Interviewer: The target is the HTH-type transcriptional repressor YtrA from Planctomycetota.

Its sequence: MHFALHFSNGIPIYEQIVRHIKFAVANGGLVVGEHIPSVREAAAQLAVNPNTVARAYRELQAAGILIPIRGTGLAVTPEAPQRCRSERLELIRDRLRSVLSEARQNEITPEEIRQLVESELLRFA

The starting minibinder: SPEAIAAEAEFDKLLIAFVGAMQNGDKKAAIEIYEKIAKMARESGDEKTLRFYKNDHEKFLAQ

The two are predicted to dock like this:
Amino acid sequence: MHFALHFSNGIPIYEQIVRHIKFAVANGGLVVGEHIPSVREAAAQLAVNPNTVARAYRELQAAGILIPIRGTGLAVTPEAPQRCRSERLELIRDRLRSVLSEARQNEITPEEIRQLVESELLRFA
Amino acid sequence: SPEAIAAEAEFDKLLIAFVGAMQNGDKKAAIEIYEKIAKMARESGDEKTLRFYKNDHEKFLAQ
Repeated sequence: MHFALHFSNGIPIYEQIVRHIKFAVANGGLVVGEHIPSVREAAAQLAVNPNTVARAYRELQAAGILIPIRGTGLAVTPEAPQRCRSERLELIRDRLRSVLSEARQNEITPEEIRQLVESELLRFA
Repeated sequence: SPEAIAAEAEFDKLLIAFVGAMQNGDKKAAIEIYEKIAKMARESGDEKTLRFYKNDHEKFLAQ
């Protein structure tokens, strides 16, 4: 488990671990039934307090993303990909709502917004 | 080995439960879970884990 932690961005370390795992599940970097590193292994790999990892893993279990498998550790649940993808789409929708609100406050018309979106989508292709 | 994998999985379960008990302020549960962690760490010769959780446990109880 290797990703960049940001110690000064205002987001608690345990929350960064939760977000990374959810992102990996949503993108297929972690697949259903795949085992994640143990608490102690992840703590060593990330150079963080084991209690921070344990808190993150507890939150992921409570969210239905991880489940303990007797004798082998924590694994990605069958429901996790859909849950993580739905959460990611909702986050994007919230950001879009904020952008549209700002656009309206700056007198940008819906037609101008549509043209901006279409131009940006063509760059995806 | 299967035994080492199973022992690490049991450690995960206990460590996650310990953090939960501390977050809930459940001192009785935290003591009981700490005793299981300490027993497993002692039996496996994992002095680093034993020292870490002993210190963390003592800090929590002193609150």

Designer: All structures and binding changes here are computed predictions, not measurements.

Interviewer: Can you tell me how binding shifts, if at all, with the binder mutation V19Y?

Designer: It shifts sharply downward in the prediction. Val19, on the binder's first helix, nestles against the target's Asn51, Ala54 and Arg55. With tyrosine there, no reliable complex emerges, probably because the ring is too large for a spot so close to the target's helix. The starting design remains our reference, the best so far.

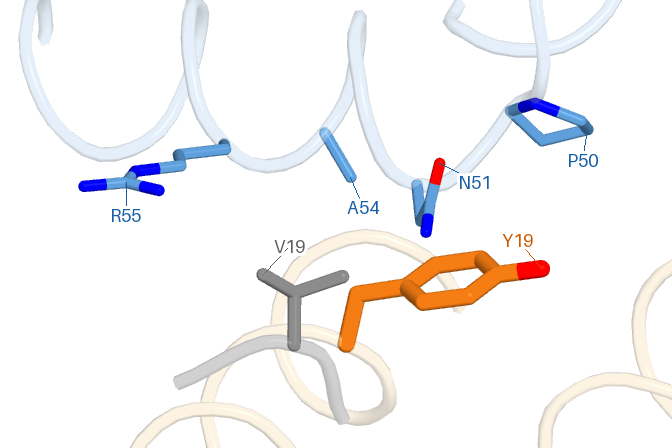
V19Y, with the old side chain in gray, the new one in orange, and target residues Pro50, Asn51, Ala54 and Arg55 in blue. Here and below, any dashes link polar atoms that lie close in one sampled model; the discussion ignores those that don't recur across predictions.

Interviewer: What's the verdict on A41L?

Designer: Favourable: predicted binding improves. Ala41, on the binder's second helix, has no steady contact with the target, and leucine only grazes the target's Arg40. Elsewhere, binder Tyr53 gains contact with target Pro50, while binder Ile16 loses target Val39. These contacts don't clearly explain the gain, though leucine may fill out the binder's own packing. The A41L variant becomes the reference.

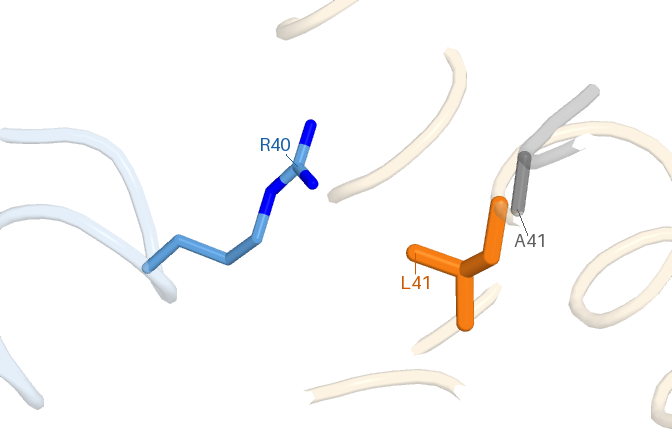
A41L beside the target's Arg40.

Interviewer: How would you describe the impact of V19K on binding?

Designer: Strongly negative, the prediction says. Valine's fit against the target's Asn51, Ala54 and Arg55 gives way to an uncertain placement of the whole binder. Lysine is probably too long for this space, and its positive charge would also lie near Arg55.

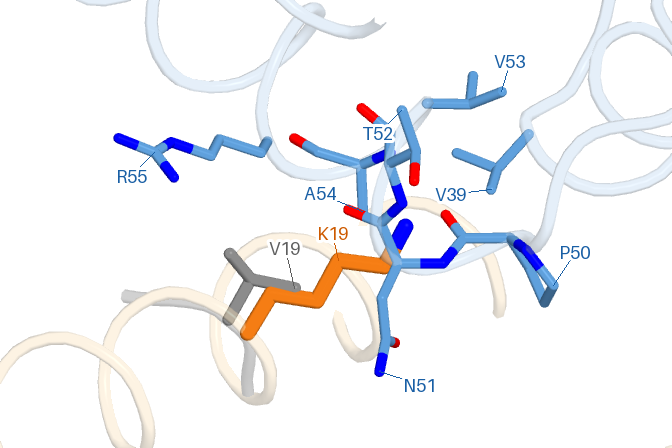
V19K laid onto the reference pose, with target residues including Asn51, Ala54 and Arg55.

Interviewer: Is binding to the target enhanced by E8Y?

Designer: No, it is predicted to be greatly diminished. Glu8, on the binder's first helix, rests against and hydrogen-bonds to the target's Ser38, and forms a salt bridge with its Arg40. The tyrosine variant finds no dependable docking position. Tyrosine can make hydrogen bonds, but it lacks the negative charge that seems to matter here.

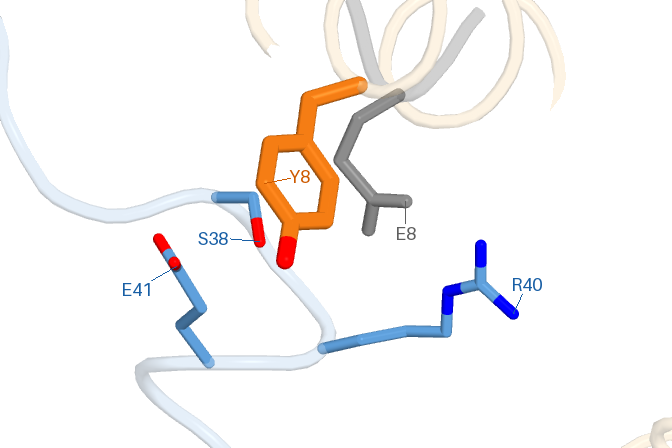
E8Y overlaid on the reference pose, near the target's Ser38, Arg40 and Glu41.

Interviewer: Does binding shift with I16E?

Designer: It shifts far downward, as modelled. Ile16, on the binder's first helix, lies against the target's Ala54, Tyr57 and Arg58, whereas the variant has no convincing bound arrangement. Arg58 might look like a partner for glutamate, but the cost of burying a charge against alanine and an aromatic ring likely outweighs that attraction.

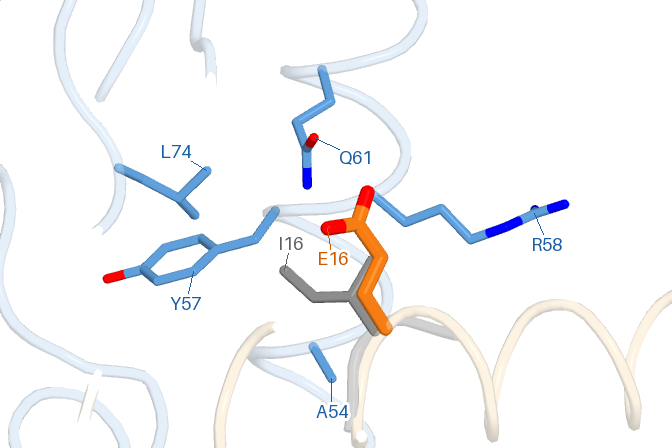
I16E laid onto the reference pose, with target residues including Ala54, Tyr57 and Arg58.

Interviewer: And the verdict on D56S?

Designer: Unfavourable, with much weaker binding expected. Asp56, on the binder's third helix, hydrogen-bonds to the target's Asn51. With serine, the complex becomes uncertain. A shorter, neutral side chain may be unable to reach that amide and hold this helix against the target.

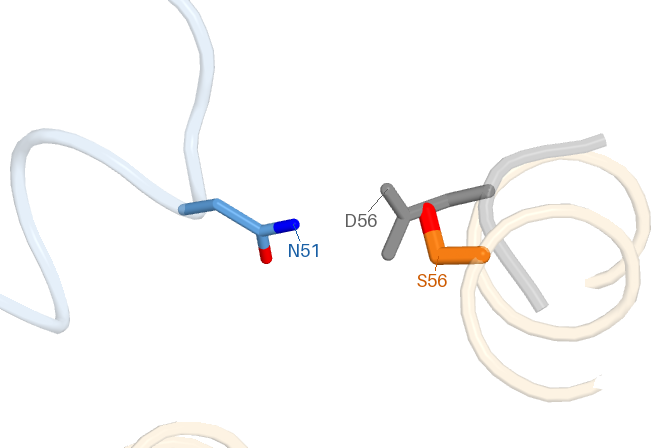
D56S beside the target's Asn51.

Interviewer: What impact does I16Y have?

Designer: A large negative one on predicted binding. Tyrosine keeps isoleucine's contacts with the target's Ala54 and Tyr57, loses Arg58, and reaches Val39, Gln61 and Leu74. Binder Asp56 also gains a hydrogen bond to target Asn49. Along the binder's first helix, however, Glu8 loses its hydrogen bond to target Ser38, Ala9 leaves target Thr72, and Val19 leaves target Ala54. My inference is that the ring nudges the helix out of place, so touching more residues locally gives a poorer fit overall.

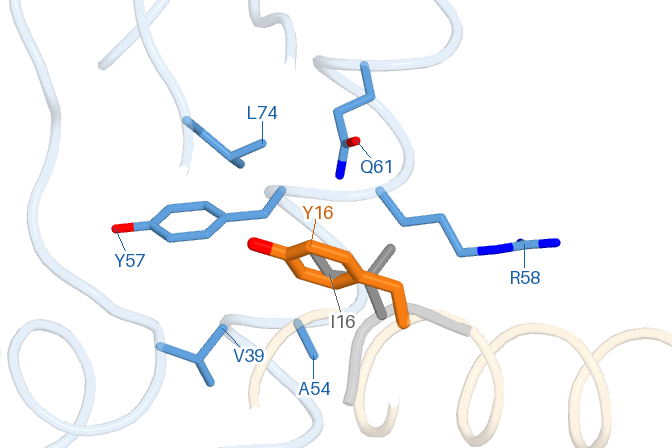
I16Y among the target's Val39, Ala54, Tyr57, Arg58, Gln61 and Leu74.

Interviewer: Does D12S enhance binding?

Designer: No, computed binding is much diminished. Asp12, on the binder's first helix, sits against the target's Ser38 and Val39 and hydrogen-bonds to the Val39 backbone. Serine keeps both interactions with Val39 but loses Ser38. Binder Ile5 also parts from target Thr72, and binder Phe52 from target Pro50. A hydroxyl seems a poor substitute for a carboxylate here, even when the hydrogen bond survives.

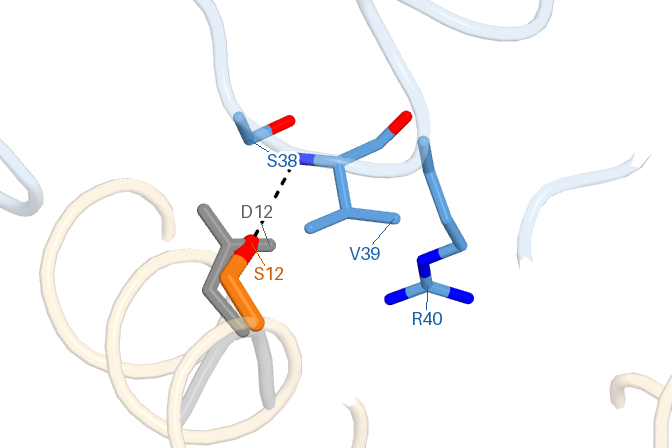
D12S with the target's Ser38, Val39 and Arg40.

Interviewer: Which way, if either, does binding move with I16S?

Designer: Steeply downward, according to the prediction. Isoleucine covers the target's Ala54, Tyr57 and Arg58, while serine leaves the binder without a well-defined position. It is presumably too small and polar to cover that largely nonpolar patch.

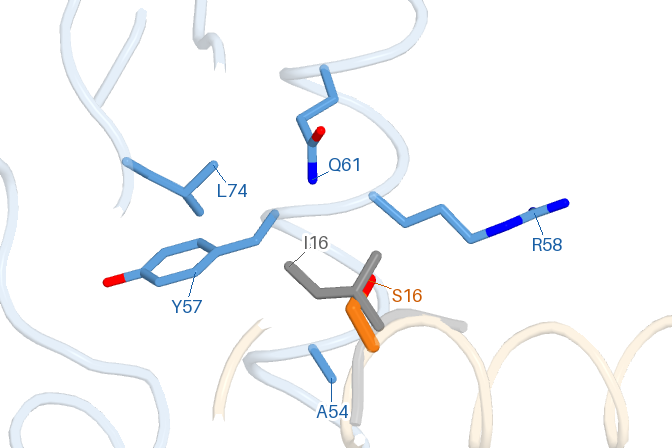
I16S overlaid on the reference pose, with target residues including Ala54, Tyr57 and Arg58.

Interviewer: What's the verdict on D46Y?

Designer: Unfavourable, with far weaker predicted binding. Asp46 sits in the loop between the binder's second and third helices and forms a salt bridge with the target's Arg40. Tyrosine cannot make that pairing, and no trustworthy complex results. Binder Glu8 is still present, which suggests that Arg40 needs both acidic partners.

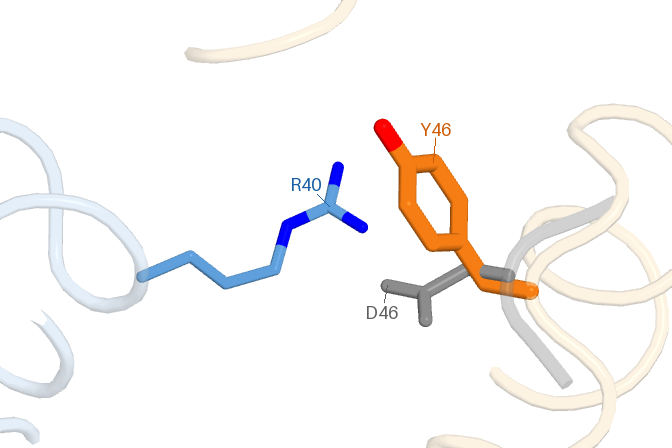
D46Y laid onto the reference pose, beside the target's Arg40.

Interviewer: How would you describe the impact of F11W?

Designer: Very negative, going by the model. Phe11, on the binder's first helix, leans on the target's Arg40. With tryptophan, the binder can't be placed with any certainty. The larger double ring may crowd the arginine where the binder's acidic residues meet it.

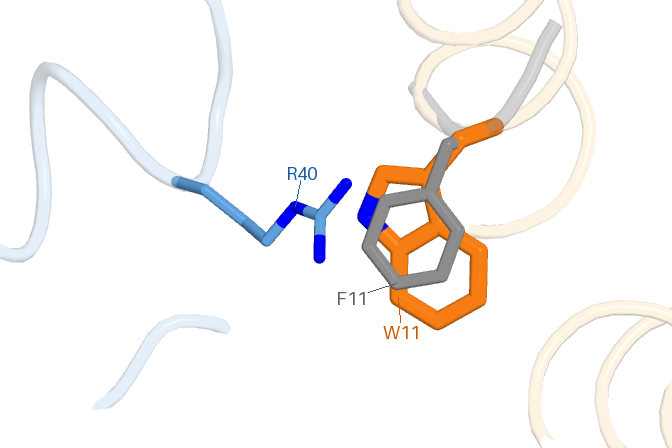
F11W next to the target's Arg40.

Interviewer: Is binding enhanced by E8L?

Designer: No, it is expected to fall a long way. Leucine can supply neither glutamate's hydrogen bond to target Ser38 nor its salt bridge with target Arg40, and the docking becomes unreliable. Together with E8Y, this suggests that nonpolar bulk cannot replace those polar interactions.

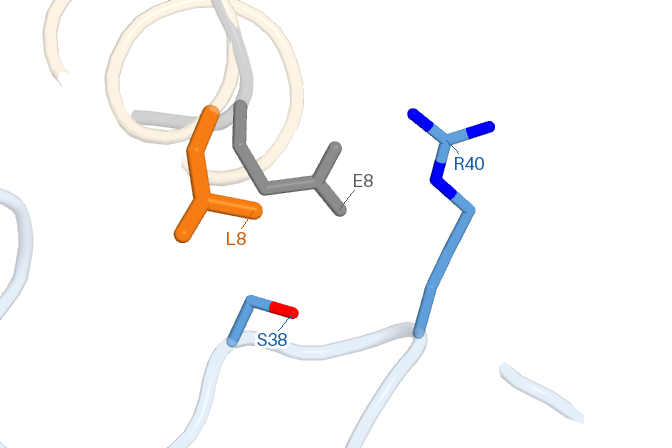
E8L overlaid on the reference pose, near the target's Ser38 and Arg40.

Interviewer: How does binding shift, if at all, with F11M?

Designer: It shifts upward in the prediction. Methionine lies against the target's Arg40, as phenylalanine does, and binder Ile16 regains its contact with target Val39. A slim, flexible chain may accommodate the arginine better than a rigid ring, which would also fit the tryptophan result. The reference now carries A41L+F11M.

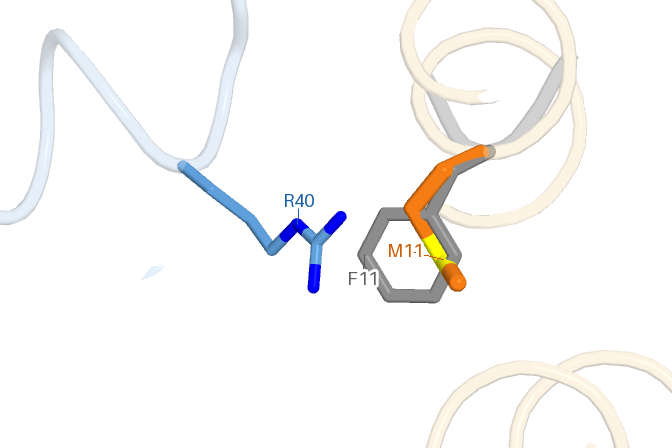
F11M next to the target's Arg40.

Interviewer: Your verdict on D12A?

Designer: Unfavourable: modelled binding is much weaker. Aspartate touches the target's Ser38 and Val39 and hydrogen-bonds to the Val39 backbone. Alanine's methyl group can't make that bond, and no clear binding mode appears. Since serine also fares badly, the carboxylate itself looks important, plausibly because it suits an exposed backbone amide at the start of a target helix.

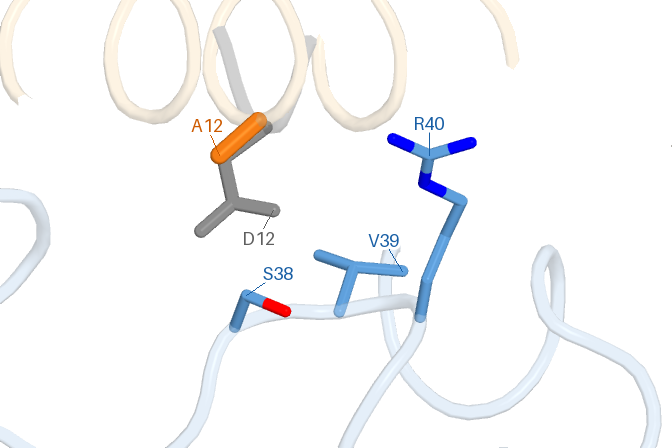
D12A laid onto the reference pose, with the target's Ser38, Val39 and Arg40.

Interviewer: What is the impact of I16H?

Designer: Heavily negative, as computed. In this reference, isoleucine touches the target's Val39, Ala54, Tyr57 and Arg58, while histidine gives no credible arrangement. Its polar ring joins glutamate, serine and tyrosine in suggesting that the patch prefers a medium-sized aliphatic side chain.

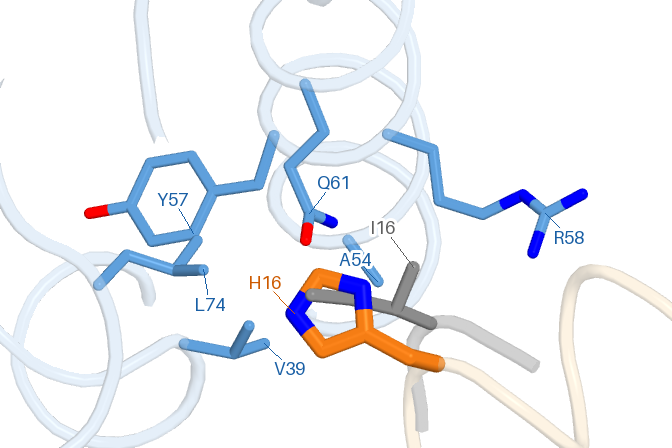
I16H among the target's Val39, Ala54, Tyr57, Arg58, Gln61 and Leu74.

Interviewer: Does F52D enhance binding?

Designer: No, predicted binding is essentially unaltered. Phe52, on the binder's third helix, rests on the target's Asn49 and Pro50, whereas aspartate just brushes Pro50. The ring's contacts apparently contribute little, so a residue can sit at the interface without being essential to it. The reference keeps phenylalanine.

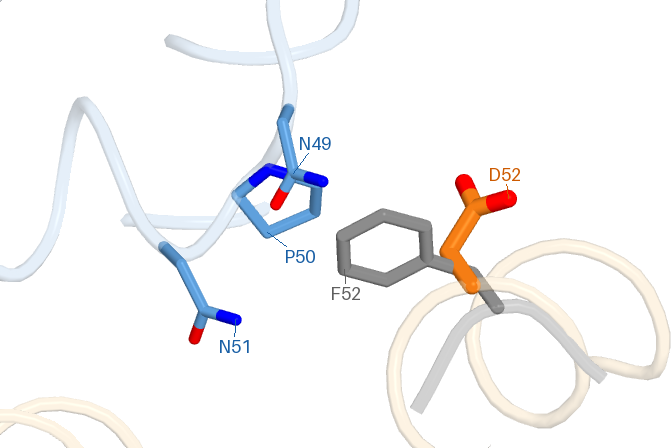
F52D with the target's Asn49, Pro50 and Asn51.

Interviewer: Can you tell me how binding responds to V19W?

Designer: It is predicted to drop sharply. Valine tucks against the target's Asn51, Ala54 and Arg55, but tryptophan leaves the binder's position in doubt. Tyrosine, lysine and tryptophan differ chemically, yet all are larger than valine, so lack of room is the simplest reading.

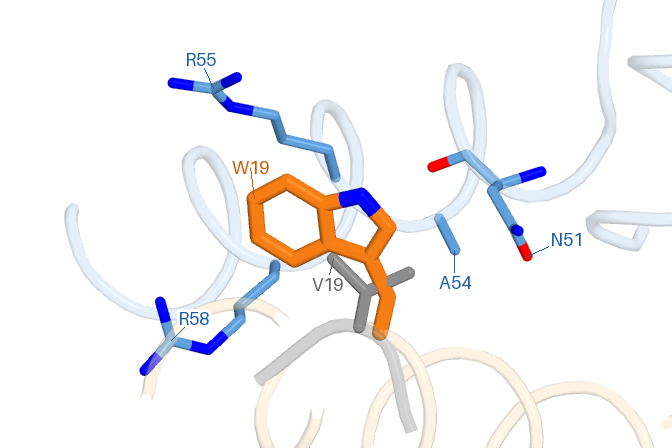
V19W with the target's Asn51, Ala54, Arg55 and Arg58.

Interviewer: What's the verdict on D46Y now that the reference includes F11M?

Designer: Unfavourable again, with much weaker binding predicted. The salt bridge from the binder's loop to target Arg40 is removed, and the complex is once more poorly defined. Methionine at binder position 11 doesn't appear to lessen the need for that charge.

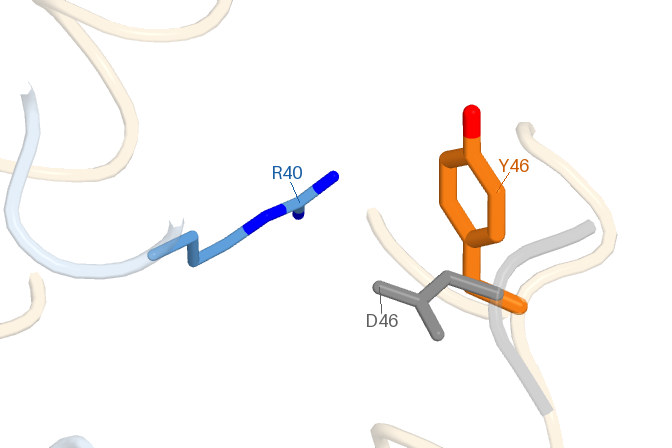
D46Y beside the target's Arg40.

Interviewer: How would you describe the impact of Y53V?

Designer: Positive, most likely: predicted binding improves. Tyr53, on the binder's third helix, lies against the target's Pro50 and hydrogen-bonds to its Asn51, while valine only skims Asn51. Meanwhile, binder Thr49 gains contact with target Arg40, binder Asp56 adds a hydrogen bond to target Asn49, and binder Ile16 loses target Val39. The smaller side chain may let its neighbours settle against the target, more than repaying the lost hydrogen bond. This mutation joins the reference.

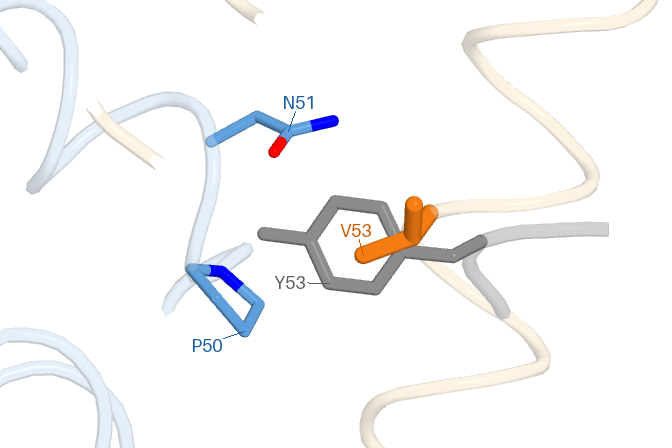
Y53V with the target's Pro50 and Asn51.

Interviewer: Which design ranks highest across the trials?

Designer: The one carrying A41L+F11M+Y53V. It is predicted to bind far better than the start, and its interface is modelled with confidence.

Its sequence: SPEAIAAEAEMDKLLIAFVGAMQNGDKKAAIEIYEKIAKMLRESGDEKTLRFVKNDHEKFLAQ

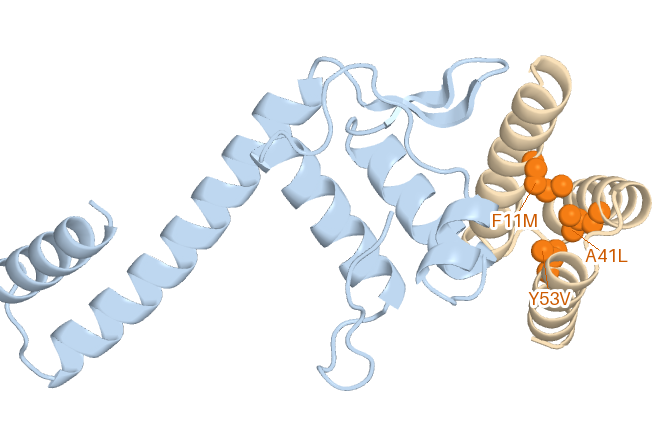
The whole final complex, with the target in pale blue, the binder in pale orange, and the side chains that differ from the start as orange spheres.

Interviewer: So what does this target want from a binder?

Designer: The predictions favour acidic side chains around the target's Ser38, Val39 and Arg40. Binder Glu8 and Asp46 pair with the arginine, and binder Asp12 hydrogen-bonds to the Val39 backbone. Another aspartate, binder Asp56, engages the target's Asn49 and Asn51. Every neutral replacement tried at these positions ranks far lower.

They also favour closely fitted aliphatic residues on the binder's first helix: Ile16 against the target's Ala54, Tyr57 and Arg58, and the compact Val19 against its Asn51, Ala54 and Arg55. Around these anchors, the binder does better with flexible methionine at 11, leucine at 41 and the smaller valine at 53, while position 52 tolerates either phenylalanine or aspartate.

The predictions argue against removing those acidic anchors, enlarging binder position 19, putting tryptophan at 11, or placing a charged, polar or aromatic residue at 16. This target appears to reward side chains that let the whole interface fit together, even when they touch less of it themselves.